The target was the addiction module toxin RelE from Weissella confusa.

Target sequence: MEEQLTFPDGLKPVLPNVFLSRVTRFIADNDLKDISEDIYDELEAAVDFLAETNTLPPEYKLHLLVKQPWLGYLEFHLFDDILIIAKYNNRQNTFKFLWIKTHEELHDGNIE

Starting nanobody (VHH), numbered sequentially along the chain: QVQLVESGGGLAKPGGSLRLSCVATGTISQILRMGWYRQAPGKDRELVAEIMIYGRTNYADSVKGRFTISRDDAKNAVYLQMSDLKSEDTAVYYCNIRLIAPPSSSKGAEDYWGQGTRVTVSS

Co-folded model of the target and the binder:
């Protein structure tokens, strides 16, 4: 049985302006305009799940990253090759969205 | 405490225009989405328009091309520009804002509603 990551009640999904800009840039850089509505729909669904249930459904494959430079970050899948990188802050009980990347971009180690 | 103050409703003739405003005051965290709903007598409340944190908008089919939603995050405000008004648009219009909940809440986000502003379109 695989354990699903869950967080304390009142988990706050935070989407900083820099993350919002990264989503726009990611869609452009990866030529994904034709599915941009689906990307935004799935992001909105993920935000709602986090805010309402303090976790994500198993389909998102939420897990900790365990290798540098991503050690201590969280990752989940919007789609097969579209990943969200996030950070949990236990003091504030916040789930902060940080990057959107492909697997190739993640392996390149670019934290910009 | 979050309070929503709506304004801009009133009487219009068919083909006319009105601009609704809603300003959120109090302790305002990050606003995830803002929107306008309406309720005509004897009907259920329905979504008219919403605008997301990403700037993406959704409109009811009945208002597409006639209404425009916008937000001003510096003022914590949402607006509905209504053009080419029809008698079917007669309703009480409610502002809705979904924002990050305060630390004491068992949920991560909460919805707040305005008191409503009446729009009447009559010939």
């Amino acid at each position: 049985m695989e354990e699903q990551l869950t967080f304390p009640d009142g988990l706050k999904p935070v989407l900083p302006n820099v993350f919002l800009s990264r989503v726009t840039r990611f869609i452009a850089d990866n030529d994904l305009k034709d599915i941009s509505e689906d990307i935004y729909d799935e992001l909105e669904a993920a935000v709602d799940f986090l805010a309402e249930t303090n976790t994500l459904p198993p389909e998102y494959k939420l897990h900790l990253l365990v290798k540098q430079p991503w050690l201590g970050y969280l990752e989940f899948h919007l789609f097969d090759d579209i990943l969200i990188i996030a950070k949990y802050n236990n003091r504030q009980n916040t789930f902060k969205f940080l990057w959107i990347k492909t697997h190739e971009e993640l392996h390149d180690g670019n934290i910009e | 405490q979050v309070q929503l103050v709506e304004s801009g409703g009133g009487l219009a003739k068919p083909g006319g225009s009105l601009r609704l405003s809603c300003v959120a005051t109090g302790t305002i965290s990050q606003i995830l989405r803002m929107g306008w709903y309406r309720q005509a007598p004897g009907k259920d409340r329905e979504l008219v328009a919403e605008i997301m944190i990403y700037g993406r908008t959704n409109y009811a089919d009945s208002v597409k091309g006639r209404f425009t939603i916008s937000r001003d995050d510096a003022k914590n405000a949402v607006y509905l520009q209504m053009s080419d008004l029809k008698s079917e648009d007669t309703a009480v219009y409610y502002c809705n804002i979904r924002l990050i909940a305060p630390p004491s809440s068992s949920k991560g986000a909460e919805d707040y509603w305005g008191q409503g502003t009446r729009v009447t379109v009559s010939s």

All structures and binding effects described here came from computation, not from measurement.

The substitution pair Q30M+A101Q was predicted to underperform the starting design by a wide margin. In the binder's CDR1, Gln30 had rested against target Leu15 and hydrogen-bonded to its backbone, while Ala101 in CDR3 only grazed target Lys12. The variant could not be placed reliably on the target. Methionine lacks the amide that made the hydrogen bond, a plausible cost, but either substitution could have been responsible.

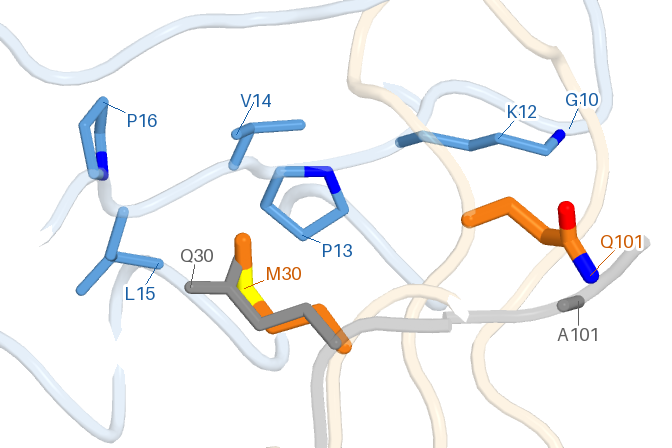
Q30M+A101Q overlaid on the earlier pose beside target Lys12 and Leu15, with old side chains gray, new ones orange and target residues blue. Throughout, dashed lines are the polar contacts of just the one model drawn; the discussion ignores those that don't recur across predictions.

Introduced into the starting binder, Y54F was a predicted improvement for binding and was carried forward. Tyr54 in CDR2 had sat among target Leu15, Leu20, Tyr40, Leu43 and Glu44. Phenylalanine kept all these neighbors and added Val23, although binder Ile53 lost its contact with target Leu20. Removing the hydroxyl probably suited this largely hydrophobic patch, since burying a polar group is costly unless it finds a hydrogen-bond partner.

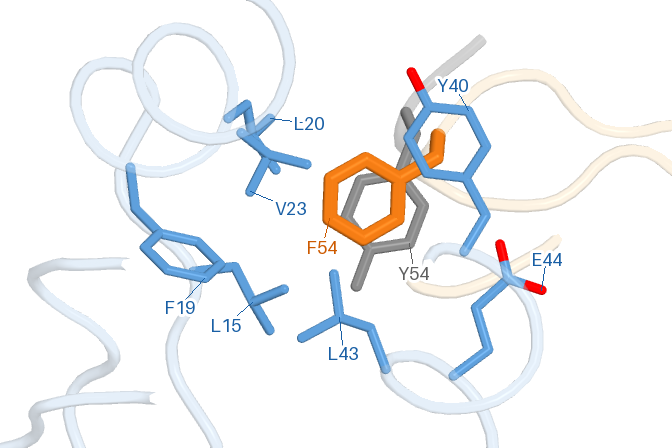
Y54F among target Leu15, Leu20, Val23, Tyr40, Leu43 and Glu44.

The P102T variant's predicted engagement with the target faded relative to the best design so far. Pro102 in CDR3 had only brushed target Lys12, and threonine did the same, so the contacts did not explain the decline. Proline restricts the backbone and may have helped shape the loop.

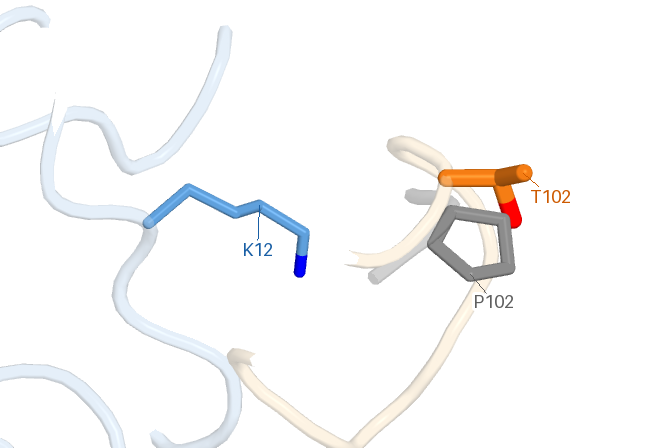
P102T beside target Lys12.

As far as predicted binding went, G108K was highly detrimental. Gly108 in CDR3 had formed a backbone-to-backbone hydrogen bond with target Ala51, and with lysine no dependable complex emerged. Such a bond draws two main chains close together, which probably left little room for a long side chain.

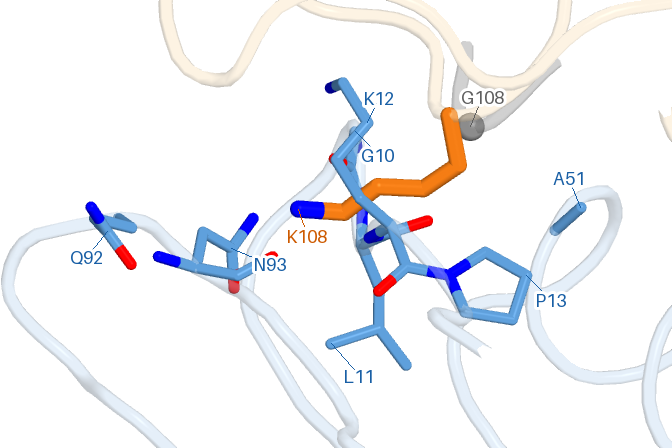
G108K overlaid on the earlier pose, near target Gly10, Leu11, Lys12 and Ala51.

The pair R33K+F54Y was computed to underperform the best design so far. Arg33 in CDR1 had made a salt bridge with target Asp48, whereas lysine held no lasting contact despite carrying the same charge. The restored binder Tyr54 kept only target Tyr40 from the broad patch that phenylalanine had covered. Lysine's shorter reach and the returning hydroxyl may both have hurt, but this design did not separate them.

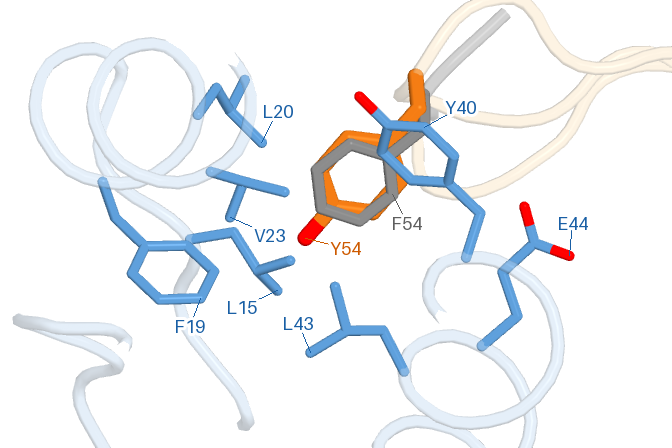
F54Y among target Leu15, Leu20, Val23, Tyr40 and Leu43.

Introduced into the binder's CDR3, K107L was a setback for modelled binding. Lys107 had hydrogen-bonded through its backbone to target Lys12, and leucine preserved that bond, leaving no lost contact to blame. In the starting design, however, the lysine had formed a salt bridge with target Glu52, so a positive charge may have been useful near this acidic surface.

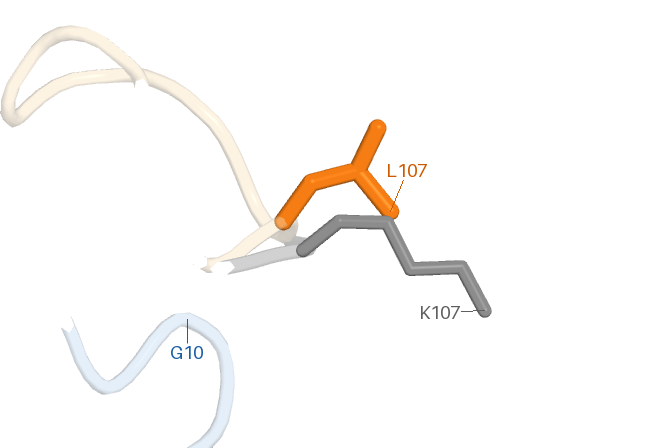
K107L beside target Gly10.

The I53Y+G108A variant's engagement with the target was predicted to fade sharply. Binder Ile53 had lain at the fringe of target Leu15 and Glu44, and binder Gly108 had supplied the main-chain bond to target Ala51. The variant had no trustworthy placement. Even a methyl group at position 108 may have been too much, though the bulky tyrosine could also have been at fault.

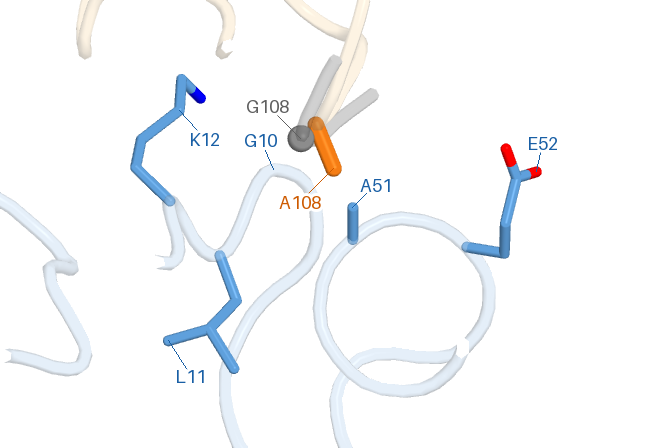
G108A overlaid on the earlier pose, near target Gly10, Ala51 and Glu52.

For binding to the target, A101Q+S105Y was computed to be strongly detrimental. In CDR3, Ala101 had made only marginal contact with target Lys12, and Ser105 with target Gly10 and Lys12. Enlarging both left the binding arrangement uncertain. Small residues can matter by letting a loop fit against a surface, and that may have applied to either one here.

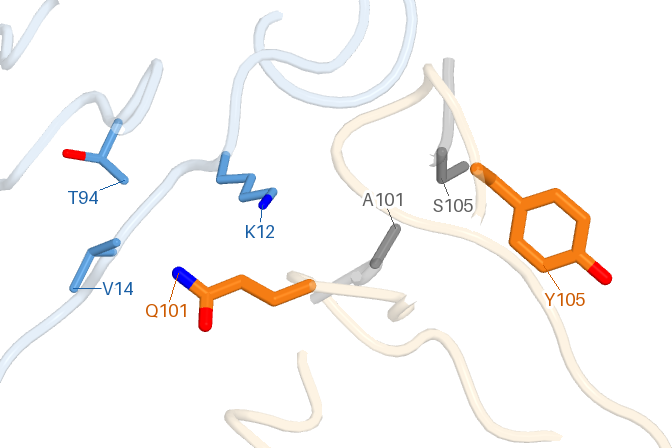
A101Q+S105Y near target Lys12, Val14 and Thr94.

The substitution P102Y was predicted to fall short of the best design so far. Like proline, tyrosine merely skimmed target Lys12, although neighboring binder Ala101 now settled against that lysine. The large ring thus found no substantial contact of its own, and the reason for the decline was unclear.

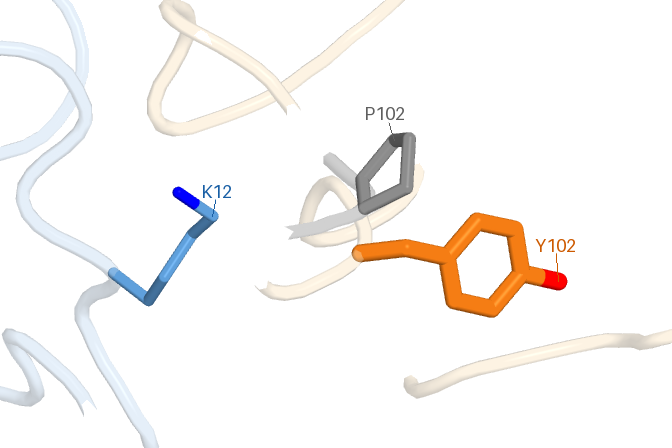
P102Y beside target Lys12.

Placed in this binder, A101D was a major setback for predicted binding. Aspartate lay more closely against target Lys12 than alanine had, but formed no salt bridge. Elsewhere, binder Phe54 lost target Leu15, binder Ile100 traded target Lys12 for Leu15, and binder Leu32 gained target Glu44. The backbone hydrogen bond between binder Ser106 and target Gly10 also disappeared, suggesting that accommodating the aspartate disturbed the seating of CDR3.

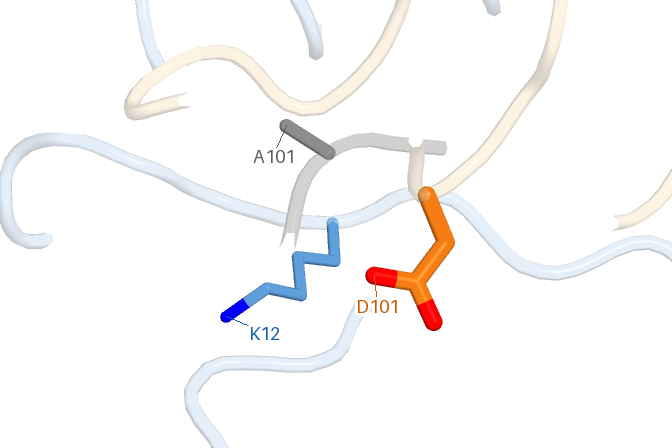
A101D beside target Lys12.

The G108F variant's modelled engagement with the target fell steeply. Where glycine had bonded to the backbone of target Ala51, phenylalanine gave no credible bound structure. An aromatic side chain had now fared as badly as a charged one, which pointed to limited space or a need for glycine's unusual backbone angles.

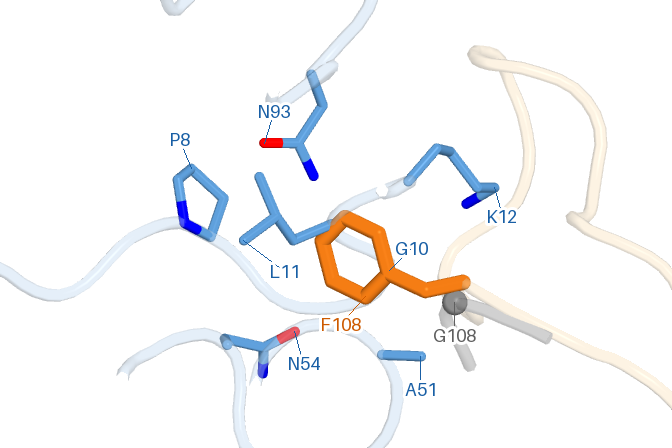
G108F overlaid on the earlier pose, near target Gly10, Leu11, Ala51 and Asn54.

Where predicted binding was concerned, G108V+A109Y was very detrimental. Binder Val108 pressed against target Gly10 and Ala51, and binder Tyr109 made fuller contact with Ala51 than alanine had, but the backbone bond at position 108 was gone. So were the bond from binder Ser106 to target Gly10, the salt bridge from binder Arg98 to target Glu52, and the contact of binder Leu32 with target Val47. Binder Pro103 did reach target Gln92, yet the new packing apparently could not repay those losses.

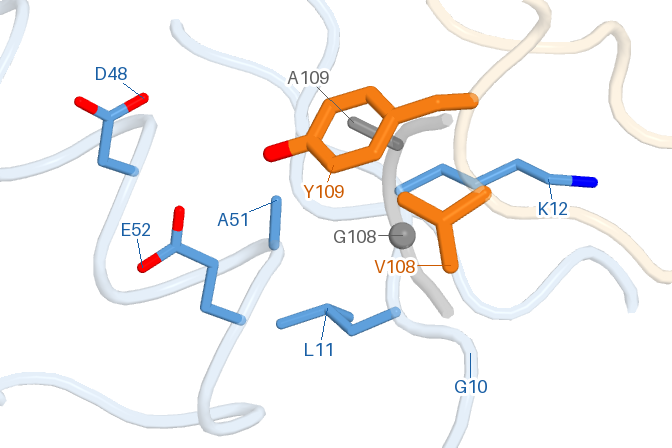
G108V+A109Y near target Gly10, Asp48, Ala51 and Glu52.

The substitution Q30G was computed to trail the best design so far by a large margin. Glycine made no persistent target contact, giving up both the packing against target Leu15 and the hydrogen bond to its backbone. Binder Ile100 also lost target Pro13. This suggested that the glutamine side chain anchored CDR1 and helped position the adjacent loop.

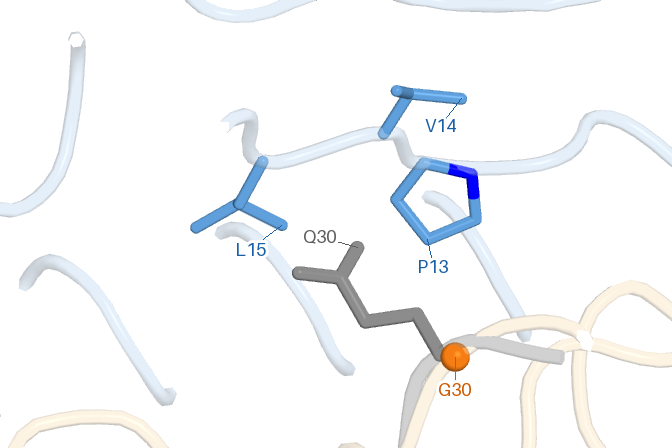
Q30G beside target Pro13, Val14 and Leu15.

Introduced at the same position, Q30N was a severe setback for predicted binding, and the variant could not be positioned with confidence. Asparagine retains glutamine's amide but is one methylene shorter. The likely inference was that bonding to the backbone of target Leu15 required glutamine's length as well as its polar group.

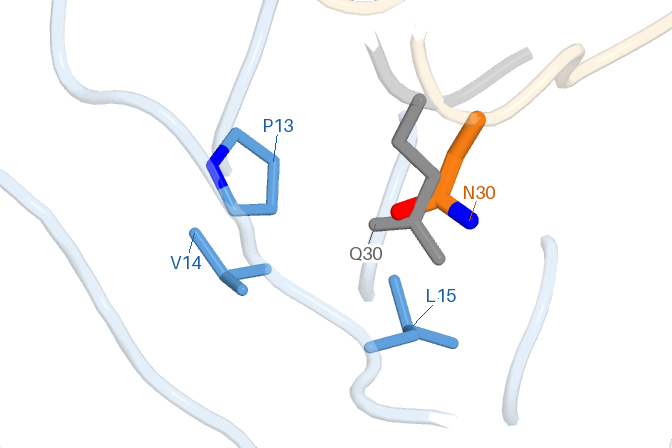
Q30N beside target Pro13, Val14 and Leu15.

The R56K variant's engagement with the target was expected to remain about steady, and the substitution was not kept. Arg56 in CDR2 had leaned on target Tyr40 and formed a salt bridge with Asp41. Lysine retained the bridge and packed against Asp41 instead, so either positive side chain seemed able to serve this acidic site.

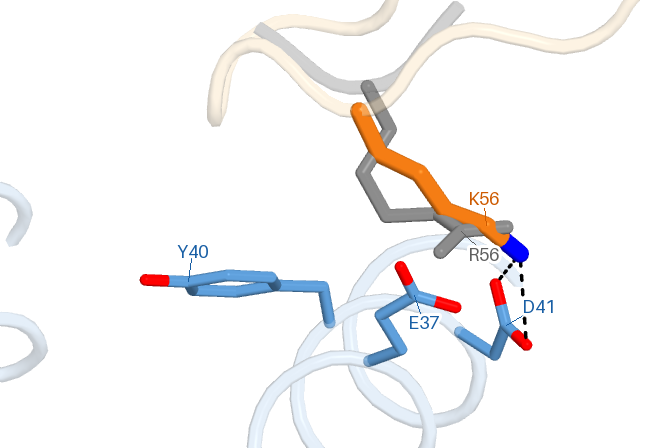
R56K near target Glu37, Tyr40 and Asp41.

As far as modelled binding went, I53S was detrimental. Binder Ile53 had touched target Leu15 and Glu44 only lightly, whereas serine hydrogen-bonded through its backbone to Glu44. Binder Phe54 exchanged target Val23 for Phe19, and binder Ile100 exchanged target Pro13 for Val14. The extra hydrogen bond brought no net benefit, perhaps because isoleucine had supported the hydrophobic packing around it.

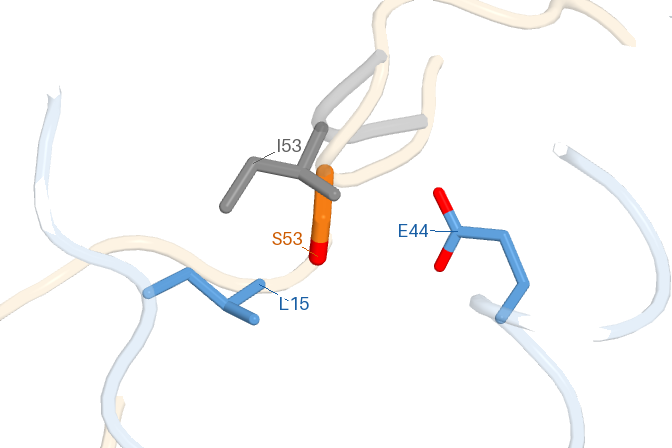
I53S near target Leu15 and Glu44.

The substitution M52G was predicted to outperform the best design so far and was carried forward alongside Y54F. Met52 in CDR2 had lain against target Glu44, which glycine scarcely reached, and no new contact appeared to explain the gain. Removing a large nonpolar side chain from beside a carboxylate may have eased crowding or let the charge stay better solvated.

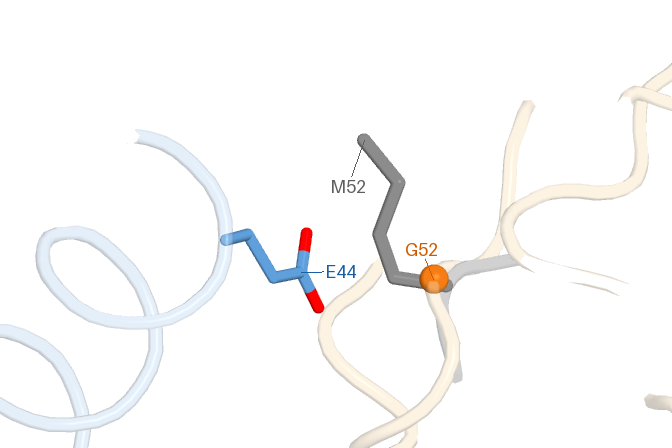
M52G beside target Glu44.

Introduced into the binder that now carried Gly52, A101D was roughly neutral for predicted binding and was not retained. Aspartate again moved against target Lys12, binder Phe54 lost target Leu15, and binder Ser105 lost its backbone bond to target Lys12. Binder Ile100 left target Lys12 for Leu15 and Val47, while binder Arg33 gained a salt bridge with target Glu44. That bridge, possibly made accessible by removing methionine, may have offset a substitution that had been very costly in the earlier background.

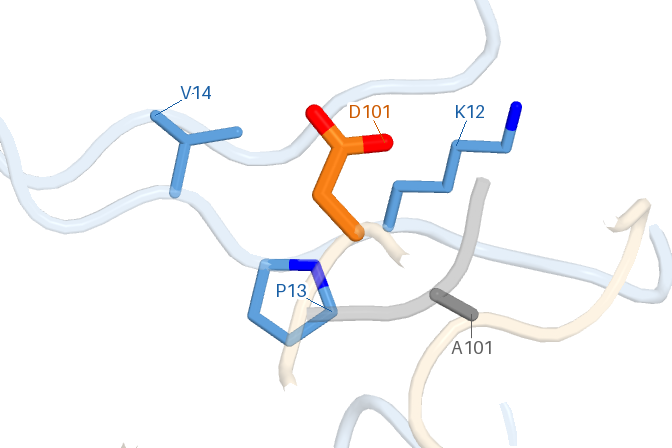
A101D near target Lys12, Pro13 and Val14, with the previous binder overlaid on the new pose.

The R56K+P102V variant's engagement with the target was predicted to intensify, and both substitutions were kept. Binder Lys56 preserved arginine's packing and salt bridge with target Asp41 and added contacts with Glu37 and Tyr40. Binder Val102, like proline, hardly met target Lys12. Binder Arg33 gained the bridge to target Glu44, binder Ile100 shifted from target Lys12 and Pro13 to Leu15 and Val47, and binder Phe54 released target Leu15. Neither substitution could be given the credit, since R56K had been tested alone only before M52G, and P102V never was.

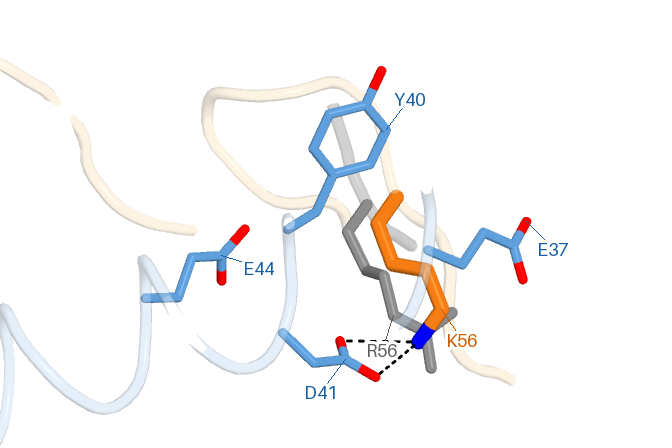
R56K near target Glu37, Tyr40, Asp41 and Glu44.

The best design overall carried M52G+Y54F+R56K+P102V. It was predicted to bind far better than the starting nanobody, and its interface was modelled with confidence.

Final sequence: QVQLVESGGGLAKPGGSLRLSCVATGTISQILRMGWYRQAPGKDRELVAEIGIFGKTNYADSVKGRFTISRDDAKNAVYLQMSDLKSEDTAVYYCNIRLIAVPSSSKGAEDYWGQGTRVTVSS

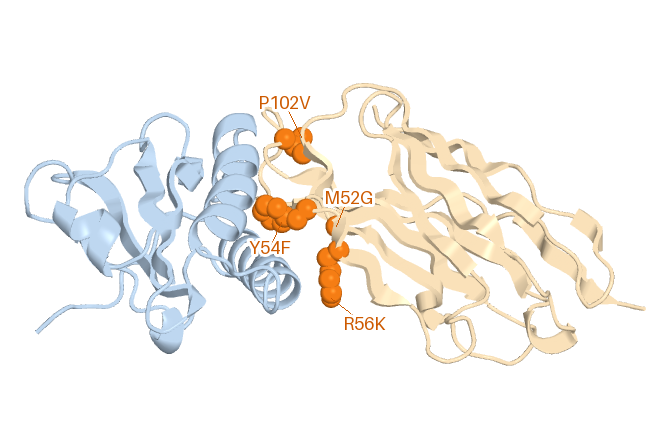
The whole final complex, with the target pale blue, the binder pale orange and the side chains that differ from the start shown as orange spheres.

The predictions favored a binder with a hydrophobic center and positive charges along the target's acidic helix. At the center, binder Phe54 was preferred to tyrosine against target Leu20, Val23, Tyr40 and Leu43. Around it, binder Ile53 covered target Leu15 and Leu20, binder Ile100 covered target Leu15 and Val47, and binder Leu32 also met that valine. The salt bridges joined binder Arg33 to target Glu44 and Asp48, binder Lys56 to target Asp41, and binder Arg98 to target Asp48 and Glu52. Arginine also served at position 56, while the roles of positions 32, 98 and 100 rested on modelled contacts alone, as they were never varied.

The predictions also favored glutamine at binder position 30, long enough to reach the backbone of target Leu15, and glycine over methionine at 52. Glycine was preferred at 108 too: every design that replaced it fared far worse, although its bond to target Ala51 was not among the final contacts. The changes to avoid in the binder were shortening Gln30, adding a side chain at 108, and putting serine at 53 or leucine at 107. Lysine at 33 and bulky residues at 101 or 105 were suspect but tested only in pairs. Threonine and tyrosine were disfavored at 102, whereas valine was accepted alongside Lys56, and aspartate at 101 was neutral at best.